Shaping a minibinder against a TetR C-terminal domain

The surface covered by the binder was a largely helical face of the TetR C-terminal Firmicutes type domain-containing transcriptional regulator from Paenibacillus yonginensis. Aromatic and aliphatic side chains lay across this face, interspersed with polar and charged groups.

The target sequence was: MILKDALPQGRITGTGSLRTVVQTVFDVLARFRQYMTHPGNSRFEPLFEIAMQKQLYNLLLEWLSGETTNSPDKVETTAVVASWGIFGAAVQWSRDPLHSTSEMMVHRVSEVAAAALAPVLGE

The starting minibinder, of 86 residues, was: MSVAELMRLPFRAFIRPLKFQFRGLAAPLKRRRRRRRRNGGESDEEEEERLARIARRFLDRVIEEFEEAFEEFEEAEEEEEEEEDE

Predicted complex (target, then binder):
Amino acid sequence: MILKDALPQGRITGTGSLRTVVQTVFDVLARFRQYMTHPGNSRFEPLFEIAMQKQLYNLLLEWLSGETTNSPDKVETTAVVASWGIFGAAVQWSRDPLHSTSEMMVHRVSEVAAAALAPVLGE
Amino acid sequence: MSVAELMRLPFRAFIRPLKFQFRGLAAPLKRRRRRRRRNGGESDEEEEERLARIARRFLDRVIEEFEEAFEEFEEAEEEEEEEEDE
Repeated sequence: MILKDALPQGRITGTGSLRTVVQTVFDVLARFRQYMTHPGNSRFEPLFEIAMQKQLYNLLLEWLSGETTNSPDKVETTAVVASWGIFGAAVQWSRDPLHSTSEMMVHRVSEVAAAALAPVLGE
Repeated sequence: MSVAELMRLPFRAFIRPLKFQFRGLAAPLKRRRRRRRRNGGESDEEEEERLARIARRFLDRVIEEFEEAFEEFEEAEEEEEEEEDE
């Protein structure tokens, strides 16, 4: 009886929420890349990227676990794949941002991620 | 000066502006509105506020994790230096 919207502390609750997180990841990495142009800052890149991917995974896992009765293993695997997919696309884009606009990439990545998440969310 | 000390100053210079930028990324609603949903469901204002909270929570967690990872790295460097000095 308790619905997922009873947890309003910044949990993802739909495709709009997913897009916002994806947009945030892209914006953060774009900003982070500006700092990486300074040679002394590049040593922090692995630590920051690990933190980003880990928290993206945690956020997706929280969302999926609250939305479904699918097996825990299926939910976890879905969160792993989606988080790495979103993160990897964002990293790749951030290294060559003149190739596509951030807005176009966020749209595409959000569609792909939503499709990857749909089987768990539909159940 | 230890390796850990050499890393701490640039880290602070790096993370501080990043925190400010993260606050801007989770900025509140820009859209003024006066219309209101009557039929239940989430209004545009409520949705924008919810989305901003999601972004802010996510960014806060990323920063916390990044700082924890740096502290672990710093501790490992200090232990390695102590072993070498013995």

The binder's first helix initially lay against target Phe32, Tyr35 and Phe44, while its third helix reached from target Ser17 and Thr24 across Met52 and Gln55 to Leu47 and Phe44. All structures and binding effects described here were computed, and none was tested by experiment. Each candidate was made from, and compared with, the best design so far, called the baseline.

Phenylalanine in place of Glu48, in the third helix, was predicted to weaken binding. The glutamate had no stable target contact, and the candidate could not be placed reliably, so the contacts left the loss unexplained.

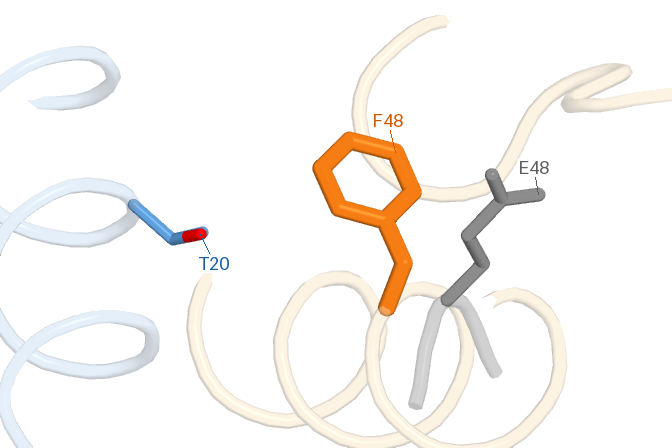
Phenylalanine in place of Glu48, overlaid on the earlier pose near target Thr20, with the old side chain gray, the new one orange and target residues blue. These views use one predicted model apiece and draw its polar contacts as dashes; the description keeps to bonds found in a majority of the models.

Tyrosine in place of Arg57, with aspartate in place of Phe58, gave a poorer predicted binder with no dependable pose. Arg57 had formed a salt bridge with target Glu62, and Phe58 had nestled among target Val25, Met52, Leu56 and Leu59. Burying a charge in that hydrophobic patch was probably costly, although the two mutations were not separated.

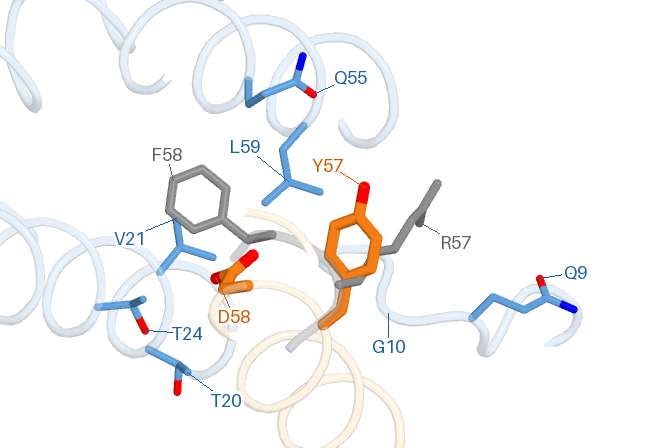
Tyrosine in place of Arg57 and aspartate in place of Phe58, overlaid on the earlier pose near target Gly10, Thr24, Gln55 and Leu59.

Lysines in place of Phe22 and Arg61 lowered predicted affinity. Phe22, in the first helix, had no persistent contact, whereas Arg61, in the third, had rested on target Gln55 and paired with target Glu62. Although lysine preserved that positive charge, the pose became uncertain, and neither mutation could be blamed alone.

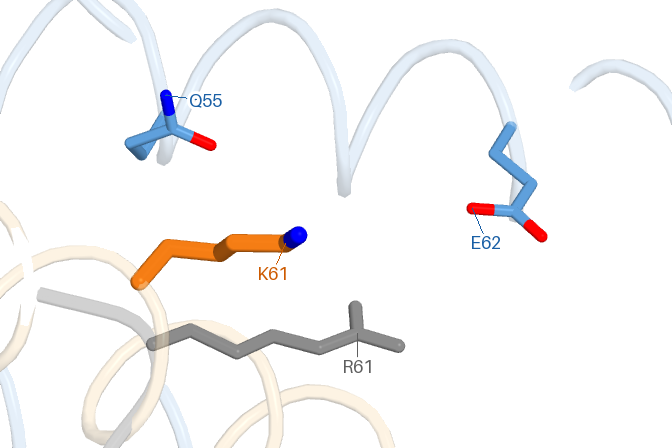
Lysine in place of Arg61, beside target Gln55 and Glu62.

Asparagine in place of Pro10 was predicted to strengthen binding and entered the baseline. Proline had packed against target Phe44, which asparagine only grazed, but the binder shifted and its Pro17 gained a backbone hydrogen bond with target Tyr35. Removing a rigid proline may have let the first helix settle more favorably.

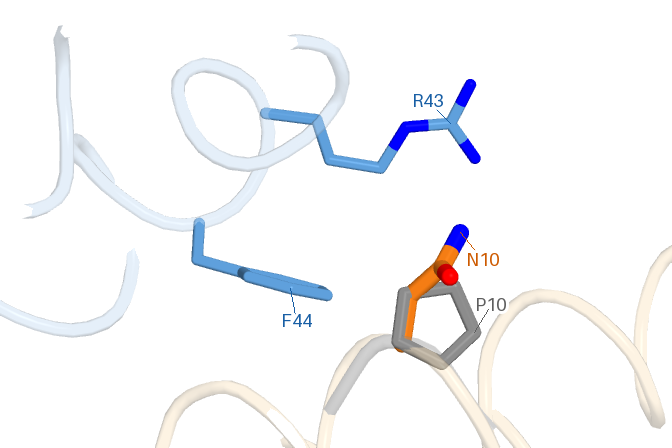
Asparagine in place of Pro10, beside target Arg43 and Phe44.

Phenylalanine in place of Gly40 left predicted affinity about the same and was not kept. Neither residue engaged the target from this loop position, so the added ring apparently had nothing to grip.

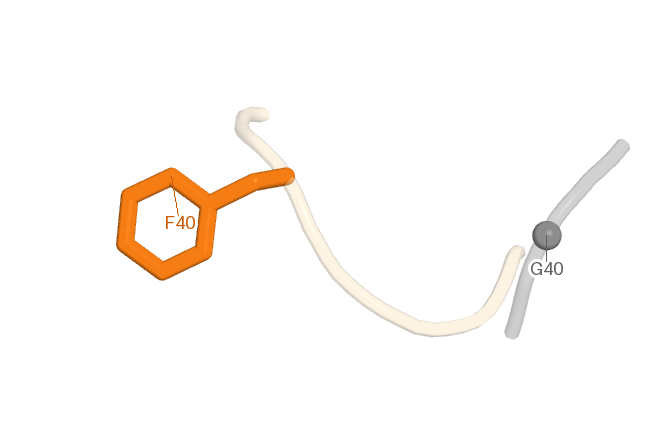
Phenylalanine in place of Gly40, with the old binder overlaid on the new pose and no target residue close enough to draw.

Valine in place of Gly40, with alanine in place of Leu59, came out level in the prediction, and the baseline stood. The loop remained uninvolved. Leu59 had lain against target Thr24 and Val28, whereas alanine only brushed Val28, and binder Phe14 lost contact with target Met36. The leucine's bulk therefore seemed dispensable.

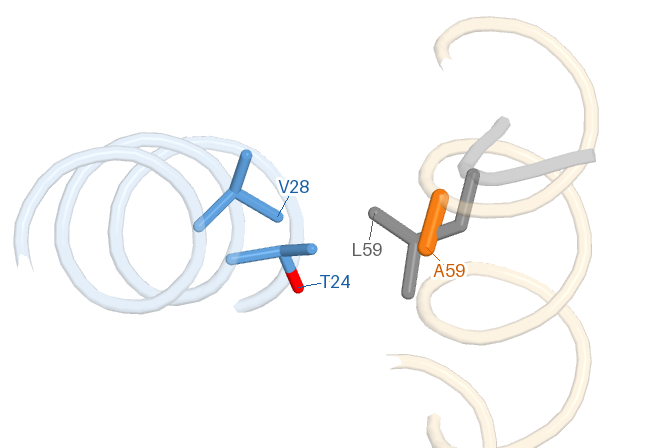
Alanine in place of Leu59, beside target Thr24 and Val28.

Methionine in place of Leu18 made no appreciable difference to predicted binding and was set aside. Leucine had touched target Tyr35 and shared a backbone hydrogen bond with it. Methionine lacked that bond but also reached target Phe32 and Phe48. Nearby, binder Phe22 gained contact with target Arg31 while binder Pro17 lost its packing against Tyr35, so gains and losses may have cancelled.

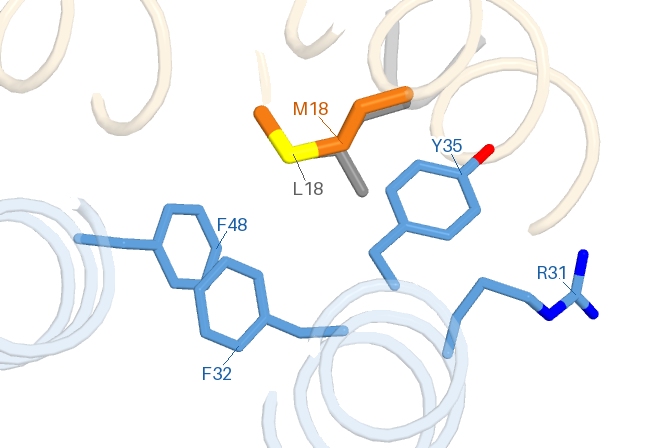
Methionine in place of Leu18, among target Arg31, Phe32, Tyr35 and Phe48.

With leucine in place of Val62, the candidate came out behind in the prediction. Valine had fitted against target Phe48, Met52 and Gln55, and leucine exchanged Phe48 for Ala51. The pose shifted, and despite new contacts elsewhere, binder Phe11 lost target Phe44 and binder Phe14 lost target Met36 and Asn41. A longer side chain on the third helix had apparently displaced the first helix too.

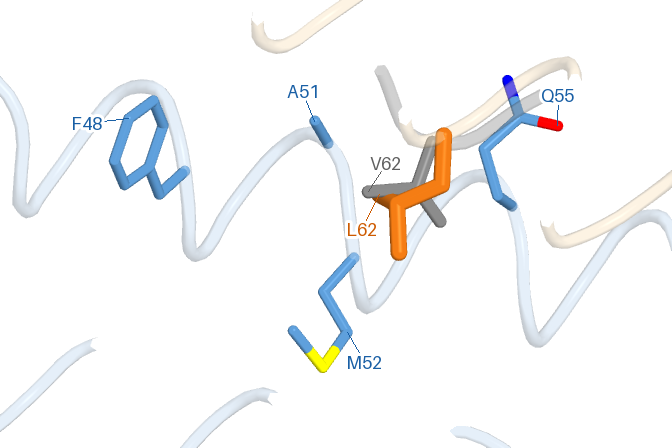
Leucine in place of Val62, among target Phe48, Ala51, Met52 and Gln55.

Tyrosine in place of Glu65 was predicted to weaken binding greatly. Glutamate had rested on target Ala51, with a salt bridge to target Lys54 and a hydrogen bond to target Gln55. No reliable pose emerged with tyrosine, perhaps because its bulky ring fitted poorly among these residues.

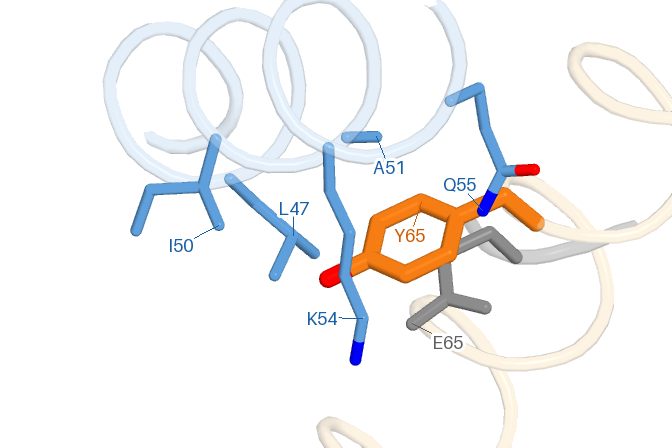
Tyrosine in place of Glu65, near target Ala51, Lys54 and Gln55.

Glycine in place of Ala55 produced a far poorer predicted binder, whose placement was uncertain. Alanine had only skimmed target Thr20 and Thr24, so lost contact hardly explained the effect. Glycine's flexibility may instead have destabilized the third helix.

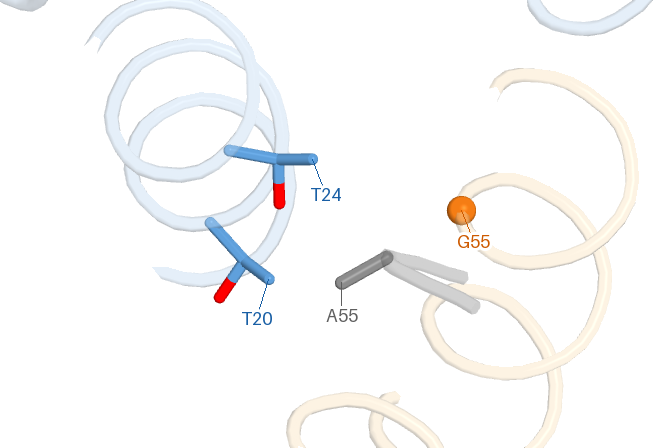
Glycine in place of Ala55, beside target Thr20 and Thr24.

Glutamate in place of Val3, with histidine in place of Arg57, raised predicted affinity, and both were carried forward. Arg57 no longer held its original salt bridge in the baseline, and neither position had a stable target contact before or after mutation. Binder Pro17 lost its hydrogen bond with target Tyr35, so the contacts did not account for the gain.

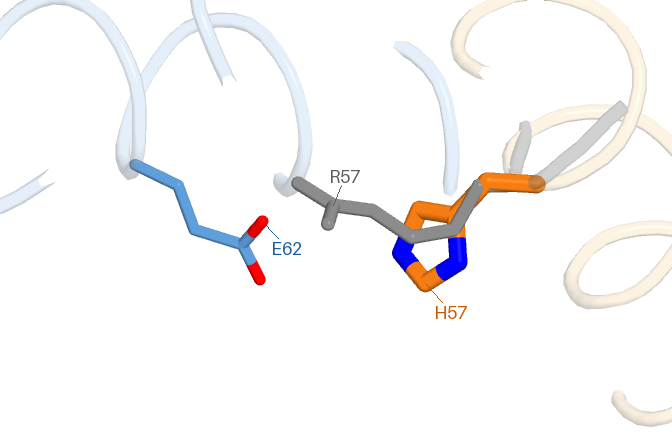
Histidine in place of Arg57, near target Glu62.

Serine in place of Glu65 left predicted binding essentially unchanged and was not adopted. Serine still touched target Ala51 and Gln55, but gave up the salt bridge to Lys54 and the hydrogen bond to Gln55. This suggested that tyrosine had suffered more from its size than from the missing charge.

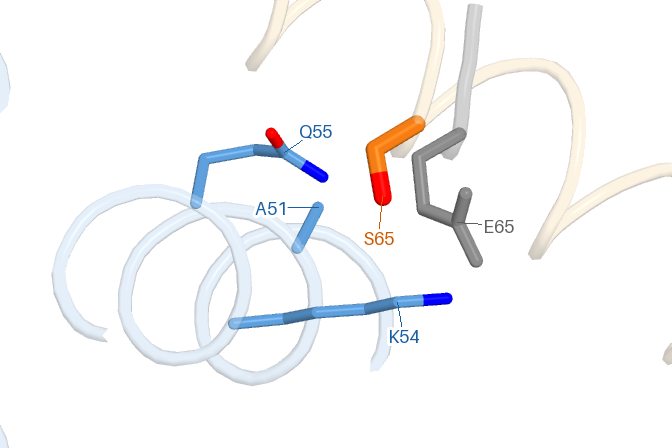
Serine in place of Glu65, beside target Ala51, Lys54 and Gln55.

With tryptophan in place of Ala69, predicted affinity was much lower. Alanine had sat against target Leu47, and the candidate found no convincing pose. A space suited to a methyl group probably could not accommodate an indole ring.

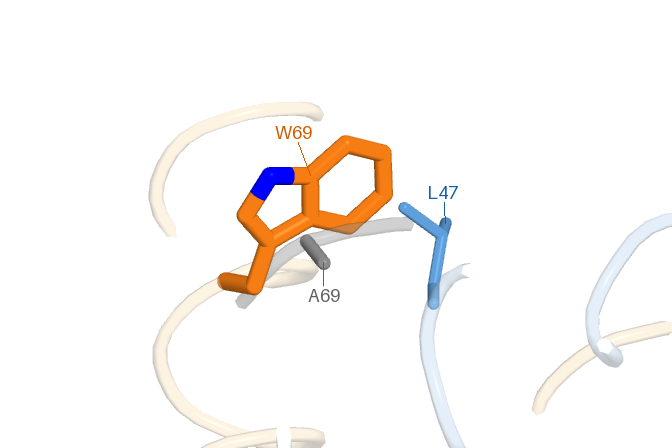
Tryptophan in place of Ala69, beside target Leu47.

Leucine in place of Glu47, with aspartate in place of Ala55, came out far behind in the prediction and could not be positioned reliably. Binder Glu47 had made no lasting contact, while Ala55 had lightly touched target Thr20 and Thr24. Aspartate, like glycine, favors helices less than alanine does, which offered a possible shared cause, although the leucine may have contributed.

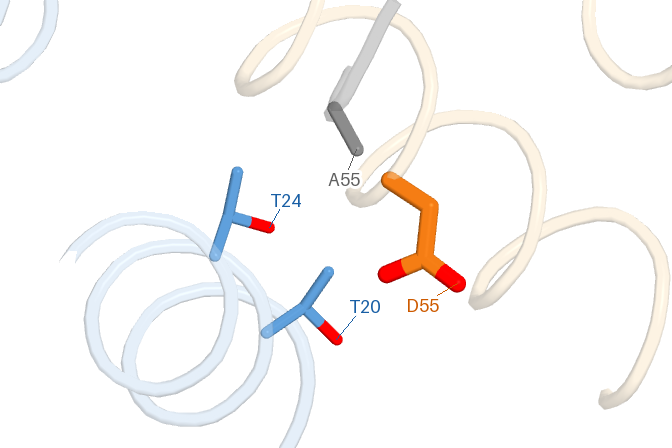
Aspartate in place of Ala55, overlaid on the earlier pose beside target Thr20 and Thr24.

Glycine in place of Arg61 gave a better predicted binder, which became the baseline. Arginine's salt bridge to target Glu62 and hydrogen bond to target Gln55 gave way to a faint touch on Gln55. Binder Met7 and Asn10 now packed against target Phe44, binder Glu65 switched its hydrogen bond from Gln55 to target Asn58, and binder Gln21 lost its bond to target Arg31. Removing the long side chain may have allowed closer packing elsewhere.

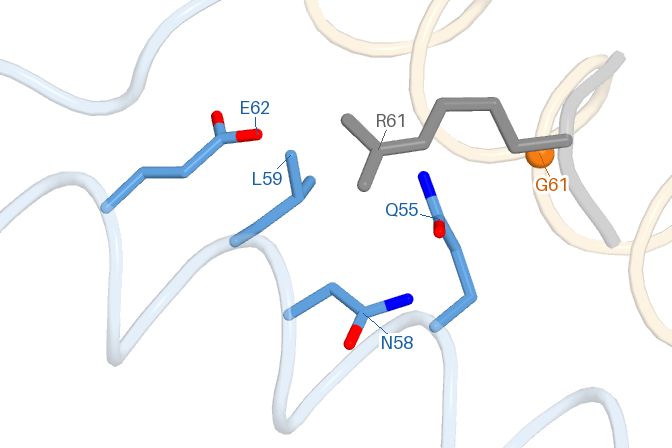
Glycine in place of Arg61, near target Gln55, Asn58, Leu59 and Glu62.

Arginine in place of Phe14 sharply lowered predicted affinity. Phenylalanine had lain among target Tyr35, Met36, Asn41 and Phe44. Arginine added hydrogen bonds to target His38 and Asn41 but no longer packed against Tyr35 or Met36. Binder Met7 and Asn10 also lost Phe44, and binder Leu18 lost target Phe48. The polar bonds apparently could not repay the lost hydrophobic contact.

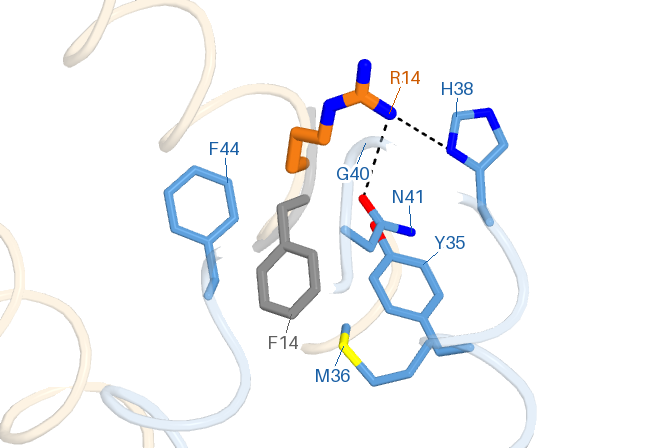
Arginine in place of Phe14, among target Tyr35, Met36, His38, Asn41 and Phe44.

Alanine in place of His57, with leucine in place of Phe70, was predicted to weaken binding severely. His57 had by now come to touch target Gly10 and share a backbone hydrogen bond with target Gln55, and alanine kept only the former contact. Leucine still met target Phe44, but the pose shifted, moving binder Phe11 from Phe44 to target Phe48 and costing binder Phe14 its bond with target Tyr35. Either mutation could have driven this rearrangement.

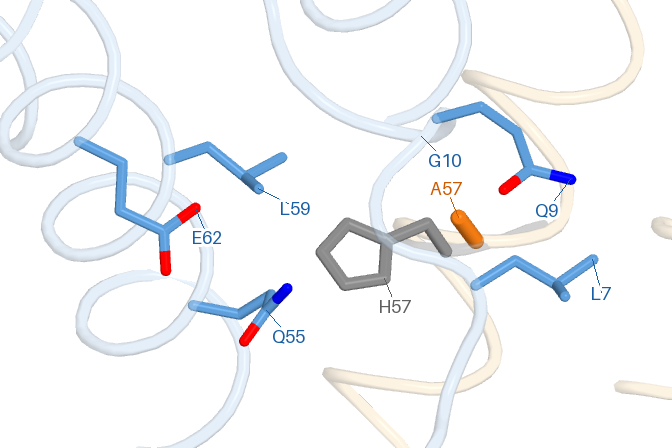
Alanine in place of His57, near target Gln9, Gly10, Gln55 and Leu59.

Methionine in place of Phe14 came out ahead in the prediction and was retained. It preserved the backbone hydrogen bond with target Tyr35 and the packing against target Tyr35, Met36, Asn41 and Phe44. Binder Phe66 gained contact with Met36 and binder Arg53 with target Gln9, while binder Val62 lost target Phe48. A flexible hydrophobic chain may have fitted this site more easily than a rigid ring, without arginine's charge.

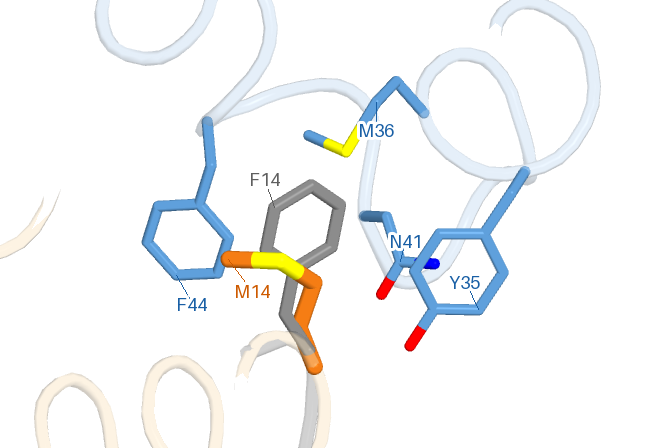
Methionine in place of Phe14, among target Tyr35, Met36, Asn41 and Phe44.

This candidate was the best overall, carrying Glu3, Asn10, Met14, His57 and Gly61. It was a far better predicted binder than the starting design, and its interface was modeled with confidence.

Its sequence was: MSEAELMRLNFRAMIRPLKFQFRGLAAPLKRRRRRRRRNGGESDEEEEERLARIARHFLDGVIEEFEEAFEEFEEAEEEEEEEEDE

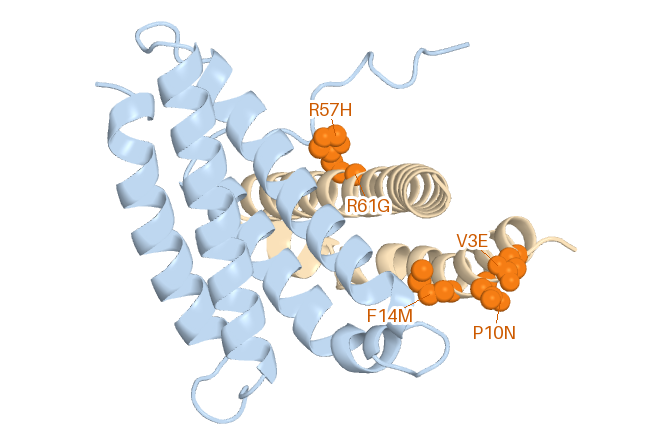
The final complex, with the target pale blue, the binder pale orange and side chains that differed from the start as orange spheres.

Overall, the predictions favored a hydrophobic face spanning two helices. On the first, binder Met7, Phe11, Met14, Leu18 and Phe22 covered target Phe32, Tyr35, Phe44 and Phe48. Position 14 did best with a flexible, nonpolar side chain, and position 10 preferred asparagine to proline. On the third, binder Phe58 occupied the patch around target Met52 and Leu56, while binder Phe66 and Phe70 covered target Phe44 and Leu47, although none of these rings was mutated alone.

Around them, the predictions favored compact binder residues: alanine at 55 and 69, glycine at 61 and valine at 62, with glutamate or serine acceptable at 65. They disfavored extra bulk at 62, 65 and 69, glycine at 55, arginine at 14 and, on the evidence of paired mutations, aspartate at 55 or 58. Preserving the fit of both helices appeared to matter more for predicted affinity than keeping an individual salt bridge or adding hydrogen bonds.